Shaping a nanobody against the UPF0225 protein Rfer_3964

The starting design is a nanobody that meets Rfer_3964, a UPF0225 protein from Pseudomonadota, with all three of its CDR loops. Every structure and binding outcome here comes from computation rather than experiment.

Target, possibly one domain of the protein: MKKNLHPARAACPCDSGETYGNCCGPWHAGLADGVYAPTPEALMRSRYSAYVLGLIDYLLATWHPSTSPGELELPPLKWLGLELRHAQATGEAGVVEFVARYRENGRAGRMHETSRFVREDGRWYYIDGVLAQDDTQA

Starting nanobody: QVQLQESGGGLVQAGGSLRLSCAASGTLFKMNDMGWYRQAPGKERELVAGIYPMSATRYADSVKSRFTISRDNAKNTVYLQMNSLKPEDTAVYYCAAKSPSRKEFDYWGQGTQVTVSS

Co-folded model of the target and the binder:
């Protein structure tokens, strides 16, 4: 997979309040060995942490093939935090709503996404999401 | 019906810069997957740059390091900063967006001409 340099005792980038080793780290380290994030929420948190840590292979491996861009570059954003708003799994389908905050070129920004997930072959995949329509954000 | 409106095209000398903008309107949500394609005379339309969830990006090899795609989520607008332009960048540039659950880009703008003179 990739060499993960984020310490297990450090705070998890996903703002769960847990350490990396007790939160997203096992999913990052275990993917090649069949150790998968067990819920849409866990997968979403692990993907957010992967964006923070630059783990592109993890992002692509957890992206459903029908919607995956196939390759990616990460922009020079600094991710500032993650707020989970809602998470639900019903059978093989999952939905997670979240807000991610960032800074780009000294300016604060936020992404508010409702993401869809599917479980196939015993593991969850990210499919796609929609960004919130917000007429009040300038 | 979603509308994509490109602006910022024009004539520029080689080595110059242009910034294209694409505003999306007529939708109940902001498109997560957007991109820029281009089509030169006698050639097929090709992806130039795509922007995806969490602002992850993808670029054609021919434009890497020279072009930068970005978005302003508050304005539902995507940008293409084109630097170090070459005559081979001359084309009609199209903004594109993908509906939720679609595999292919399914909304297209009218296109804006970029002409790079030597």
């Amino acid at each position: 997979m990739k060499k993960n340099l984020h310490p297990a005792r450090a705070a998890c980038p996903c703002d769960s309040g847990e350490t990396y080793g007790n939160c997203c780290g096992p999913w990052h380290a275990g993917l090649a060995d069949g150790v998968y994030a067990p819920t849409p929420e866990a997968l979403m948190r692990s993907r957010y942490s992967a964006y923070v840590l630059g783990l592109i292979d993890y992002l692509l491996a957890t992206w459903h093939p029908s919607t995956s861009p196939g390759e990616l570059e990460l922009p020079p954003l600094k991710w500032l935090g993650l707020e989970l708003r809602h998470a639900q799994a019903t059978g093989e389908a999952g939905v997670v709503e979240f807000v991610a905050r960032y800074r780009e070129n000294g300016r604060a920004g936020r992404m508010h996404e409702t993401s869809r997930f599917v479980r196939e072959d015993g593991r969850w995949y990210y499919i796609d999401g929609v960004l919130a329509q917000d007429d009040t954000q300038a | 019906q979603v509308q994509l409106q490109e602006s910022g095209g024009g004539l520029v000398q080689a080595g110059g810069s242009l910034r294209l903008s694409c505003a999306a309107s007529g939708t109940l949500f902001k498109m997560n997957d957007m991109g820029w394609y281009r089509q030169a005379p006698g050639k097929e339309r090709e992806l130039v740059a795509g922007i995806y969830p969490m602002s992850a990006t993808r670029y054609a090899d021919s434009v890497k390091s020279r072009f930068t795609i970005s978005r302003d989520n508050a304005k539902n607008t995507v940008y293409l900063q084109m630097n170090s332009l070459k005559p081979e960048d001359t084309a009609v540039y199209y903004c594109a967006a993908k509906s939720p659950s679609r595999k292919e880009f399914d909304y297209w703008g009218q296109g804006t001409q970029v002409t790079v003179s030597s």

Numbering runs sequentially along each chain, with no antibody scheme. CDR1 lies along the target's Gly129 to Gln133. CDR2 sets Met54 among aromatic side chains and runs beside the target's loop from Pro69 to Glu73, while CDR3 reaches the target's Ser66, Arg116 and Asp128. All mutations are in the binder, and each variant is compared with the working design, the best so far.

1. Binder Tyr52 in CDR2 rests on the target's Pro69. What's the predicted binding verdict on tyrosine 52 to tryptophan? Unfavorable: much weaker binding. The larger ring keeps Pro69 and adds the target's Trp63, and binder Ser55 reaches the target's Pro75, but binder Phe29 leaves the target's Val130. The extra bulk may shift how the nanobody sits.

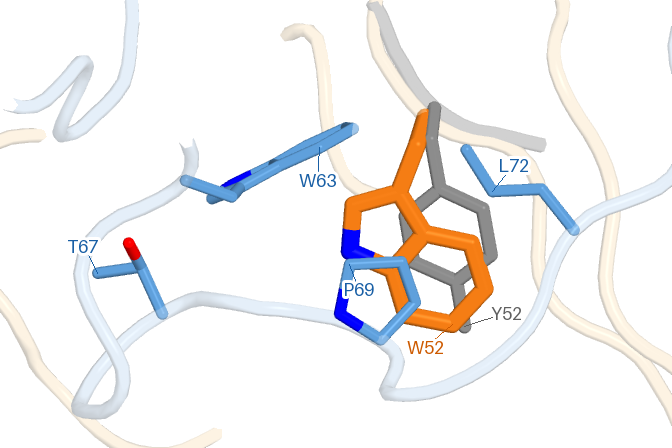
Tyrosine 52 to tryptophan near Trp63 and Pro69, with the old side chain gray, the new one orange and target residues blue. The close-ups each come from a single predicted structure, whose polar contacts are dashed; the text follows the consensus of the predictions, so the two can differ.

2. Binder Asn32 in CDR1 hydrogen-bonds to the target's Glu113 and Gly129 backbone and touches Leu131, while binder Met54 nestles among the target's Tyr48, Tyr51, Trp79 and Phe98. Is it true that a variant with asparagine 32 to tyrosine and methionine 54 to phenylalanine binds about as well as the working design? No; it is predicted to bind far worse. No reliable pose emerges, and either ring could be responsible.

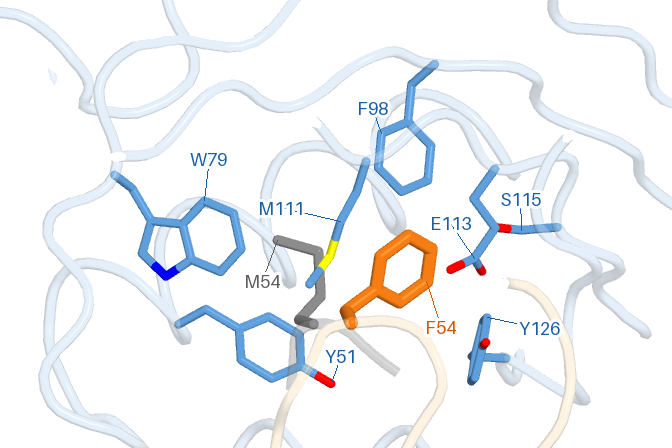
Methionine 54 to phenylalanine, overlaid on the earlier pose, near the target's Tyr51, Trp79 and Phe98.

3. Binder Tyr52 touches the target's Pro69, and Lys103 in CDR3 touches the target's Ser66. What's the likely effect of tyrosine 52 to arginine with lysine 103 to proline? A large predicted loss in binding. The placement becomes uncertain, so contacts cannot show whether the lost ring or the stiffened backbone matters more.

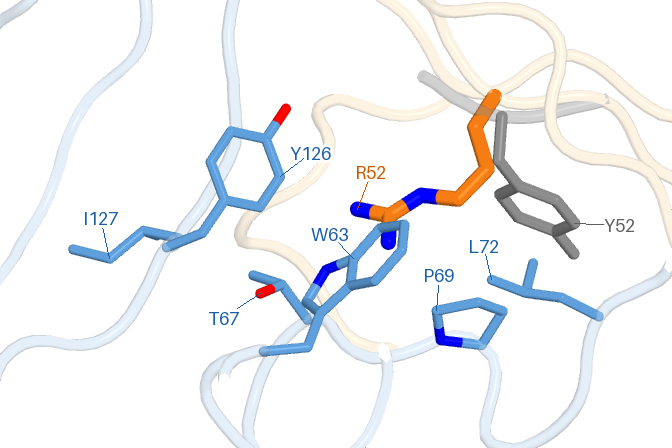
Tyrosine 52 to arginine, overlaid on the earlier pose, near the target's Trp63, Pro69 and Leu72.

4. Binder Ala56 in CDR2 sits against the target's Leu72. What's the verdict on alanine 56 to histidine? Unfavorable: much weaker predicted binding. The variant finds no convincing pose, which suggests that a space suited to a methyl group cannot take a polar ring.

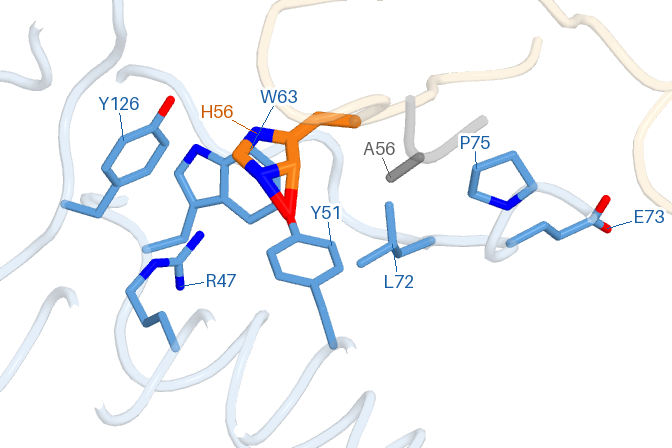
Alanine 56 to histidine near the target's Tyr51, Leu72 and Glu73.

5. Binder Ser55 only grazes the target's Pro75, Leu77 and Met111, and its neighbor Ala56 meets the target's Leu72. Does serine 55 to methionine with alanine 56 to tryptophan leave binding about equal? No; the variant is predicted to bind far worse, and its pose is unreliable. Crowding at 56 would fit the histidine result, though methionine's part is unknown.

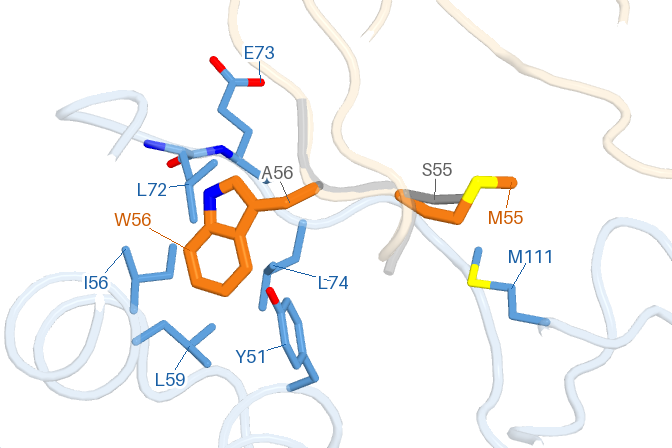
Alanine 56 to tryptophan and serine 55 to methionine, overlaid on the earlier pose, near the target's Tyr51, Leu72 and Met111.

6. Binder Ser55 makes only glancing contact with the target's Pro75, Leu77 and Met111. What's the likely effect of serine 55 to tyrosine? A predicted gain in binding. The ring lies against the target's Pro75, Leu77, Trp79 and Tyr102, probably covering a hydrophobic patch that serine leaves open. Binder Met54 also reaches the target's Met111, although binder Thr57 loses a hydrogen bond to the target's Glu73 backbone. This becomes the working design.

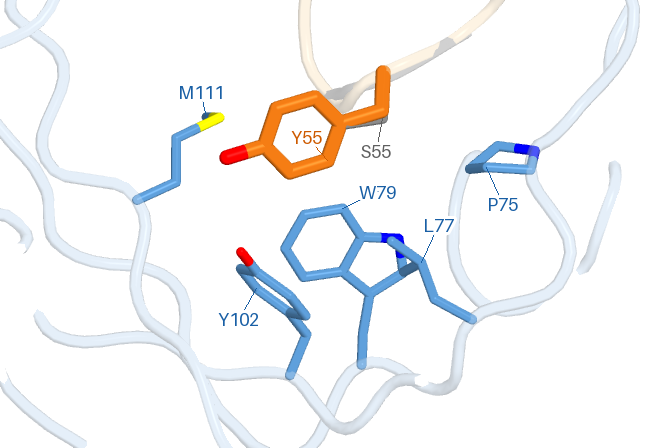
Serine 55 to tyrosine near the target's Pro75, Leu77, Trp79 and Tyr102.

7. Binder Asn32 bonds to the target's Glu113 and touches Gly129 and Leu131, while binder Tyr55 covers its new patch. What's the verdict on asparagine 32 to tyrosine with tyrosine 55 to leucine? Unfavorable: much weaker predicted binding. Leu55 meets the target's Leu77, Tyr102 and Met111, but Tyr32 holds no lasting contact. Binder Lys30 loses its backbone bond to the target's Leu131, and binder Pro100 leaves the target's Val130. This pattern points to a disturbed CDR1, without isolating either mutation.

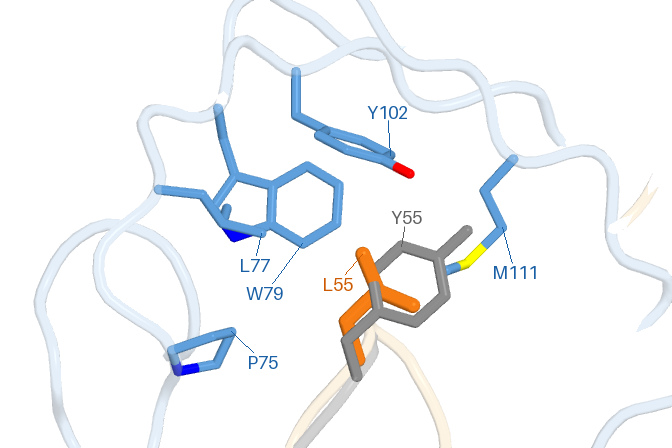
Tyrosine 55 to leucine near the target's Leu77, Tyr102 and Met111.

8. Binder Ala56 touches the target's Leu72, and Ser101 in CDR3 hydrogen-bonds to the target's Arg116 and, through its backbone, Asp128. Is binding about equal after alanine 56 to arginine and serine 101 to threonine? No; it is predicted to be far worse. With no dependable pose, the cause stays open, though a large residue at 56 is again suspect.

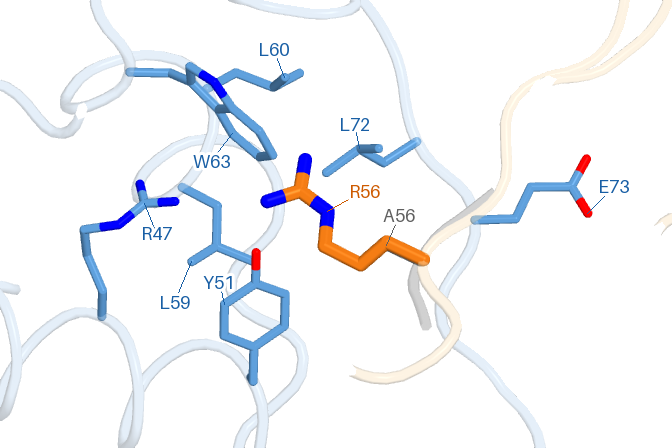
Alanine 56 to arginine, overlaid on the earlier pose, near the target's Arg47, Tyr51 and Leu72.

9. Binder Met54 fills the target's aromatic pocket, while Arg58 forms a salt bridge with the target's Glu71 and bonds to the Pro69 backbone. What's the likely effect of methionine 54 to isoleucine with arginine 58 to lysine? A large predicted loss, with no settled pose. Either could matter: isoleucine is shorter and branched, and lysine keeps the charge but offers fewer hydrogen-bond donors.

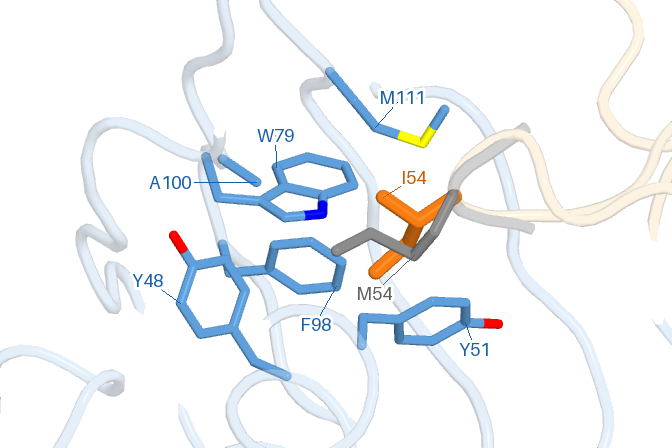
Methionine 54 to isoleucine near the target's Tyr48, Tyr51, Trp79 and Phe98.

10. Binder Asn32 bonds to the target's Glu113, beside Gly129 and Leu131. What's the verdict on asparagine 32 to histidine? Unfavorable: weaker predicted binding. Histidine keeps the Glu113 bond and the Leu131 contact and adds the target's Met111, but leaves Gly129, and binder Pro100 slips off the target's Val130. The site seems to suit a compact amide better than a ring.

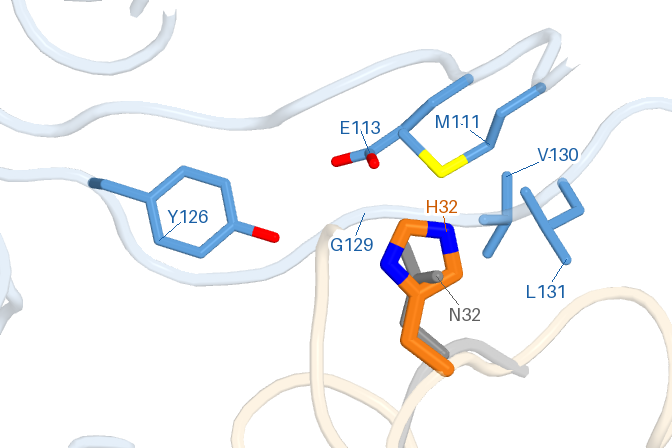
Asparagine 32 to histidine near the target's Met111, Glu113 and Leu131.

11. Binder Tyr55 spans the target's Pro75, Leu77, Trp79 and Tyr102. Does tyrosine 55 to threonine bind about as well as the working design? No; it is predicted to bind worse. Threonine retains only Leu77 and is probably too short to cover the patch.

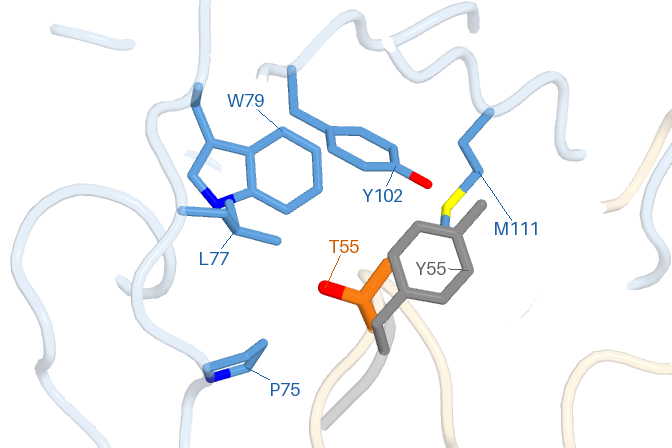
Tyrosine 55 to threonine near the target's Pro75, Leu77, Trp79 and Tyr102.

12. Binder Tyr55 covers that same patch, and Ser101 bonds to the target's Arg116 and Asp128. What's the likely effect of tyrosine 55 to leucine with serine 101 to glycine? A predicted gain in binding. Leu55 meets the target's Leu77, Tyr102 and Met111, Gly101 only brushes its former partners, and binder Thr57 regains its bond to the target's Glu73 backbone. Leucine may fit snugly, or glycine may relax CDR3; the credit cannot be divided. Both enter the working design, which makes Tyr32 the likelier problem in variant 7.

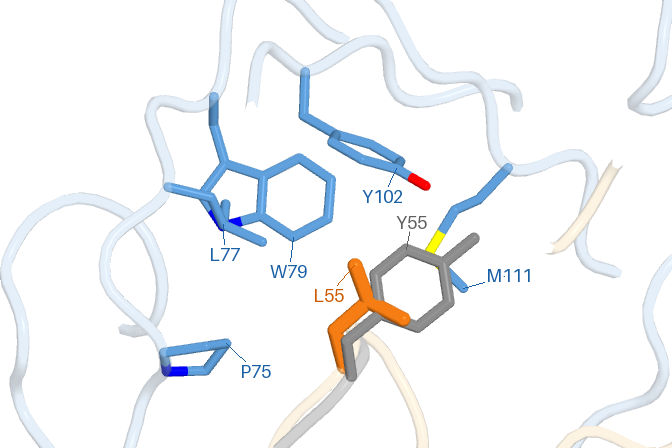
Tyrosine 55 to leucine near the target's Leu77, Tyr102 and Met111.

13. Binder Met31 in CDR1 skims the target's Leu131, and Thr57 bonds to the target's Glu73 backbone through both its own backbone and its side chain. What's the verdict on methionine 31 to isoleucine with threonine 57 to alanine? Favorable: stronger predicted binding. Ile31 makes no stable contact, and Ala57 keeps just the backbone pairing. Binder Asn32 stops resting on the target's Gly129, but framework Asn73 now bonds to the target's Arg110 backbone and touches Met111. The mutated residues' own contacts don't explain the gain, which may reflect a small repositioning. Both are carried forward.

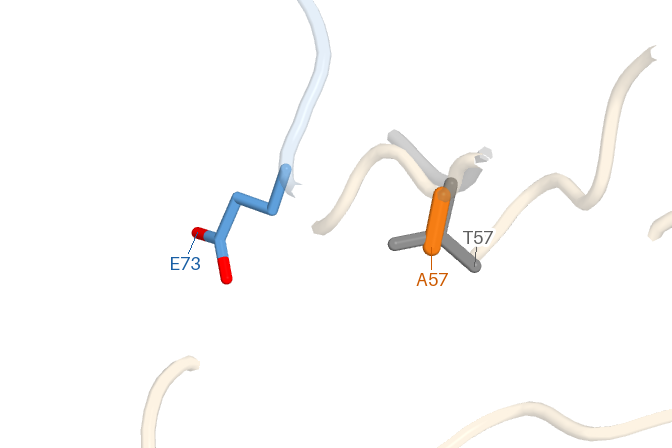
Threonine 57 to alanine beside the target's Glu73.

14. Binder Met54 lies among the target's Tyr48, Tyr51, Trp79, Phe98 and Ala100. Does methionine 54 to phenylalanine alone leave binding about equal? No; it is predicted to be worse. The ring keeps the aromatic neighbors and trades Ala100 for Met111, but binder Thr27, Phe29 and Leu55 lose the target's Gln133, Val130 and Met111, respectively. Flexible methionine probably fills the pocket with less disturbance.

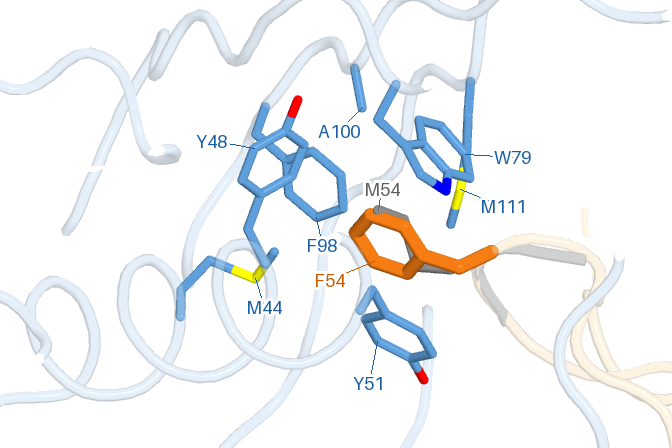
Methionine 54 to phenylalanine near the target's Tyr48, Tyr51, Trp79 and Phe98.

15. Binder Pro53 rests on the target's Trp63 and Tyr126. What's the likely effect of proline 53 to phenylalanine? A large predicted loss. Phe53 keeps both, adds the target's Met44, Tyr51, Phe98 and Glu113, and makes a backbone bond to Tyr51. However, binder Tyr52 leaves the target's Leu72, and binder Asn73 loses its hold. Added contact seemingly cannot offset the bulk or the loss of proline's rigidity.

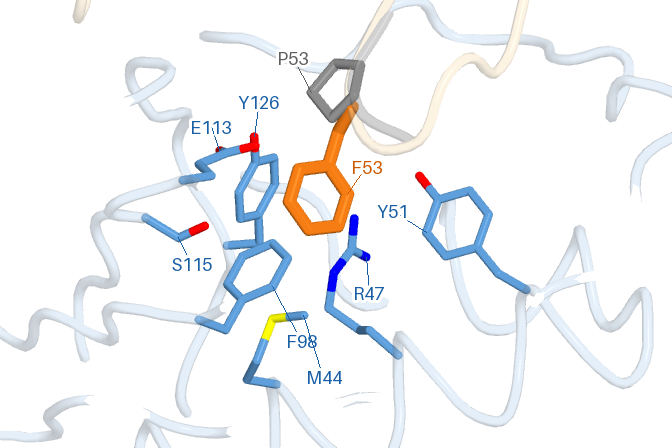
Proline 53 to phenylalanine near the target's Met44, Tyr51, Phe98 and Tyr126.

16. Binder Ala56 touches the target's Leu72, and Ala57 pairs with the target's Glu73 backbone. What's the verdict on alanine 56 to asparagine with alanine 57 to tryptophan? Unfavorable: much weaker predicted binding. Both keep those contacts, while Asn56 bonds to the target's Tyr51 and Trp57 reaches the target's Pro75 and Pro76. Yet binder Tyr52 and Asn73 lose the same partners as in variant 15, suggesting that the added bulk displaces the nanobody.

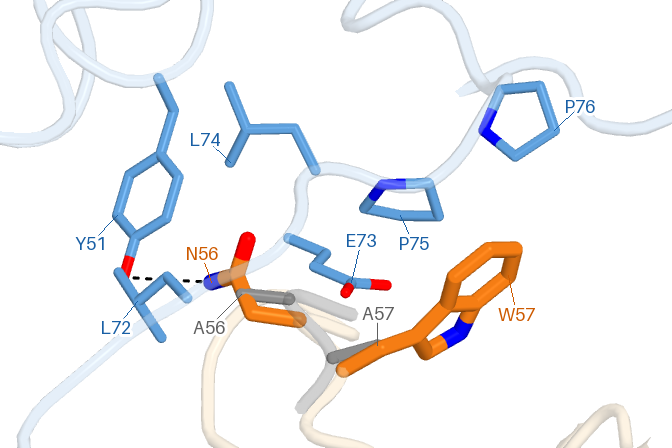
Alanine 56 to asparagine and alanine 57 to tryptophan near the target's Tyr51, Leu72, Pro75 and Pro76.

17. Binder Pro53 meets the target's Trp63 and Tyr126, and Leu55 meets the target's Leu77, Tyr102 and Met111. Is binding about equal after proline 53 to leucine and leucine 55 to isoleucine? No; it is predicted to be far worse, and no trustworthy pose remains. Losing proline is a plausible cause, though isoleucine's branching may contribute.

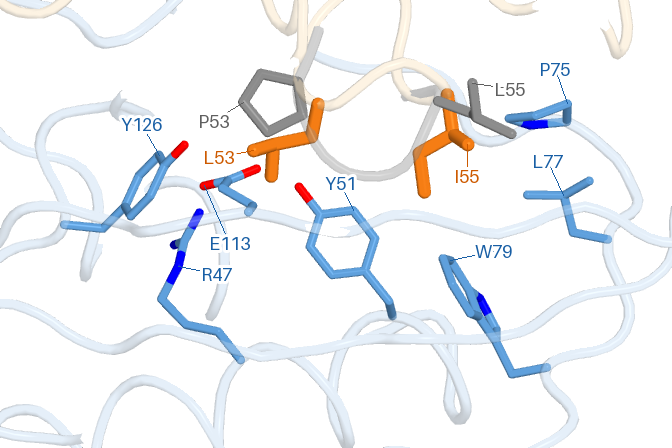
Leucine 55 to isoleucine and proline 53 to leucine near the target's Tyr51, Leu77 and Tyr126.

The best design overall is variant 13, carrying Ile31, Leu55, Ala57 and Gly101. It is predicted to bind far better than the start, with a confidently modelled interface.

Final nanobody: QVQLQESGGGLVQAGGSLRLSCAASGTLFKINDMGWYRQAPGKERELVAGIYPMLAARYADSVKSRFTISRDNAKNTVYLQMNSLKPEDTAVYYCAAKSPGRKEFDYWGQGTQVTVSS

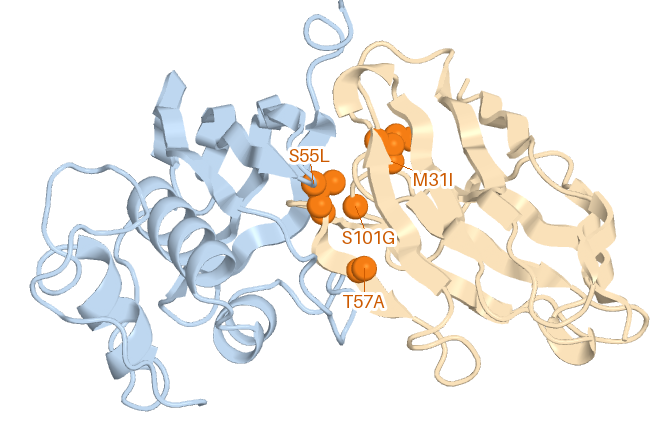
The whole final complex, with the target pale blue, the binder pale orange and side chains that differ from the start as orange spheres.

The predictions favor a closely fitted CDR2: tyrosine at 52 against the target's Pro69 and Leu72, proline at 53 on Trp63 and Tyr126, and flexible methionine at 54 in the aromatic pocket. Position 55 wants a sizable, largely hydrophobic side chain, tyrosine or leucine, over the target's Leu77 and Tyr102. Position 56 does best as alanine, and alanine suffices at 57, where the backbone pairs with the target's Glu73.

Around that core, the predictions favor compact, polar Asn32 facing the target's Glu113. The best design also keeps Lys30 paired with the target's Leu131 backbone and Arg58 bridged to the target's Glu71. Its framework Asp72 and Asn73 engage the target's Arg107 and Arg110, and its Gly101 makes a backbone bond to the target's Asp128. The models disfavor rings at 32, 54 and 56, extra bulk at 52 or 53, and small polar residues at 55. New contacts at one position are a poor bargain when they come with lost contacts across the rest of the interface.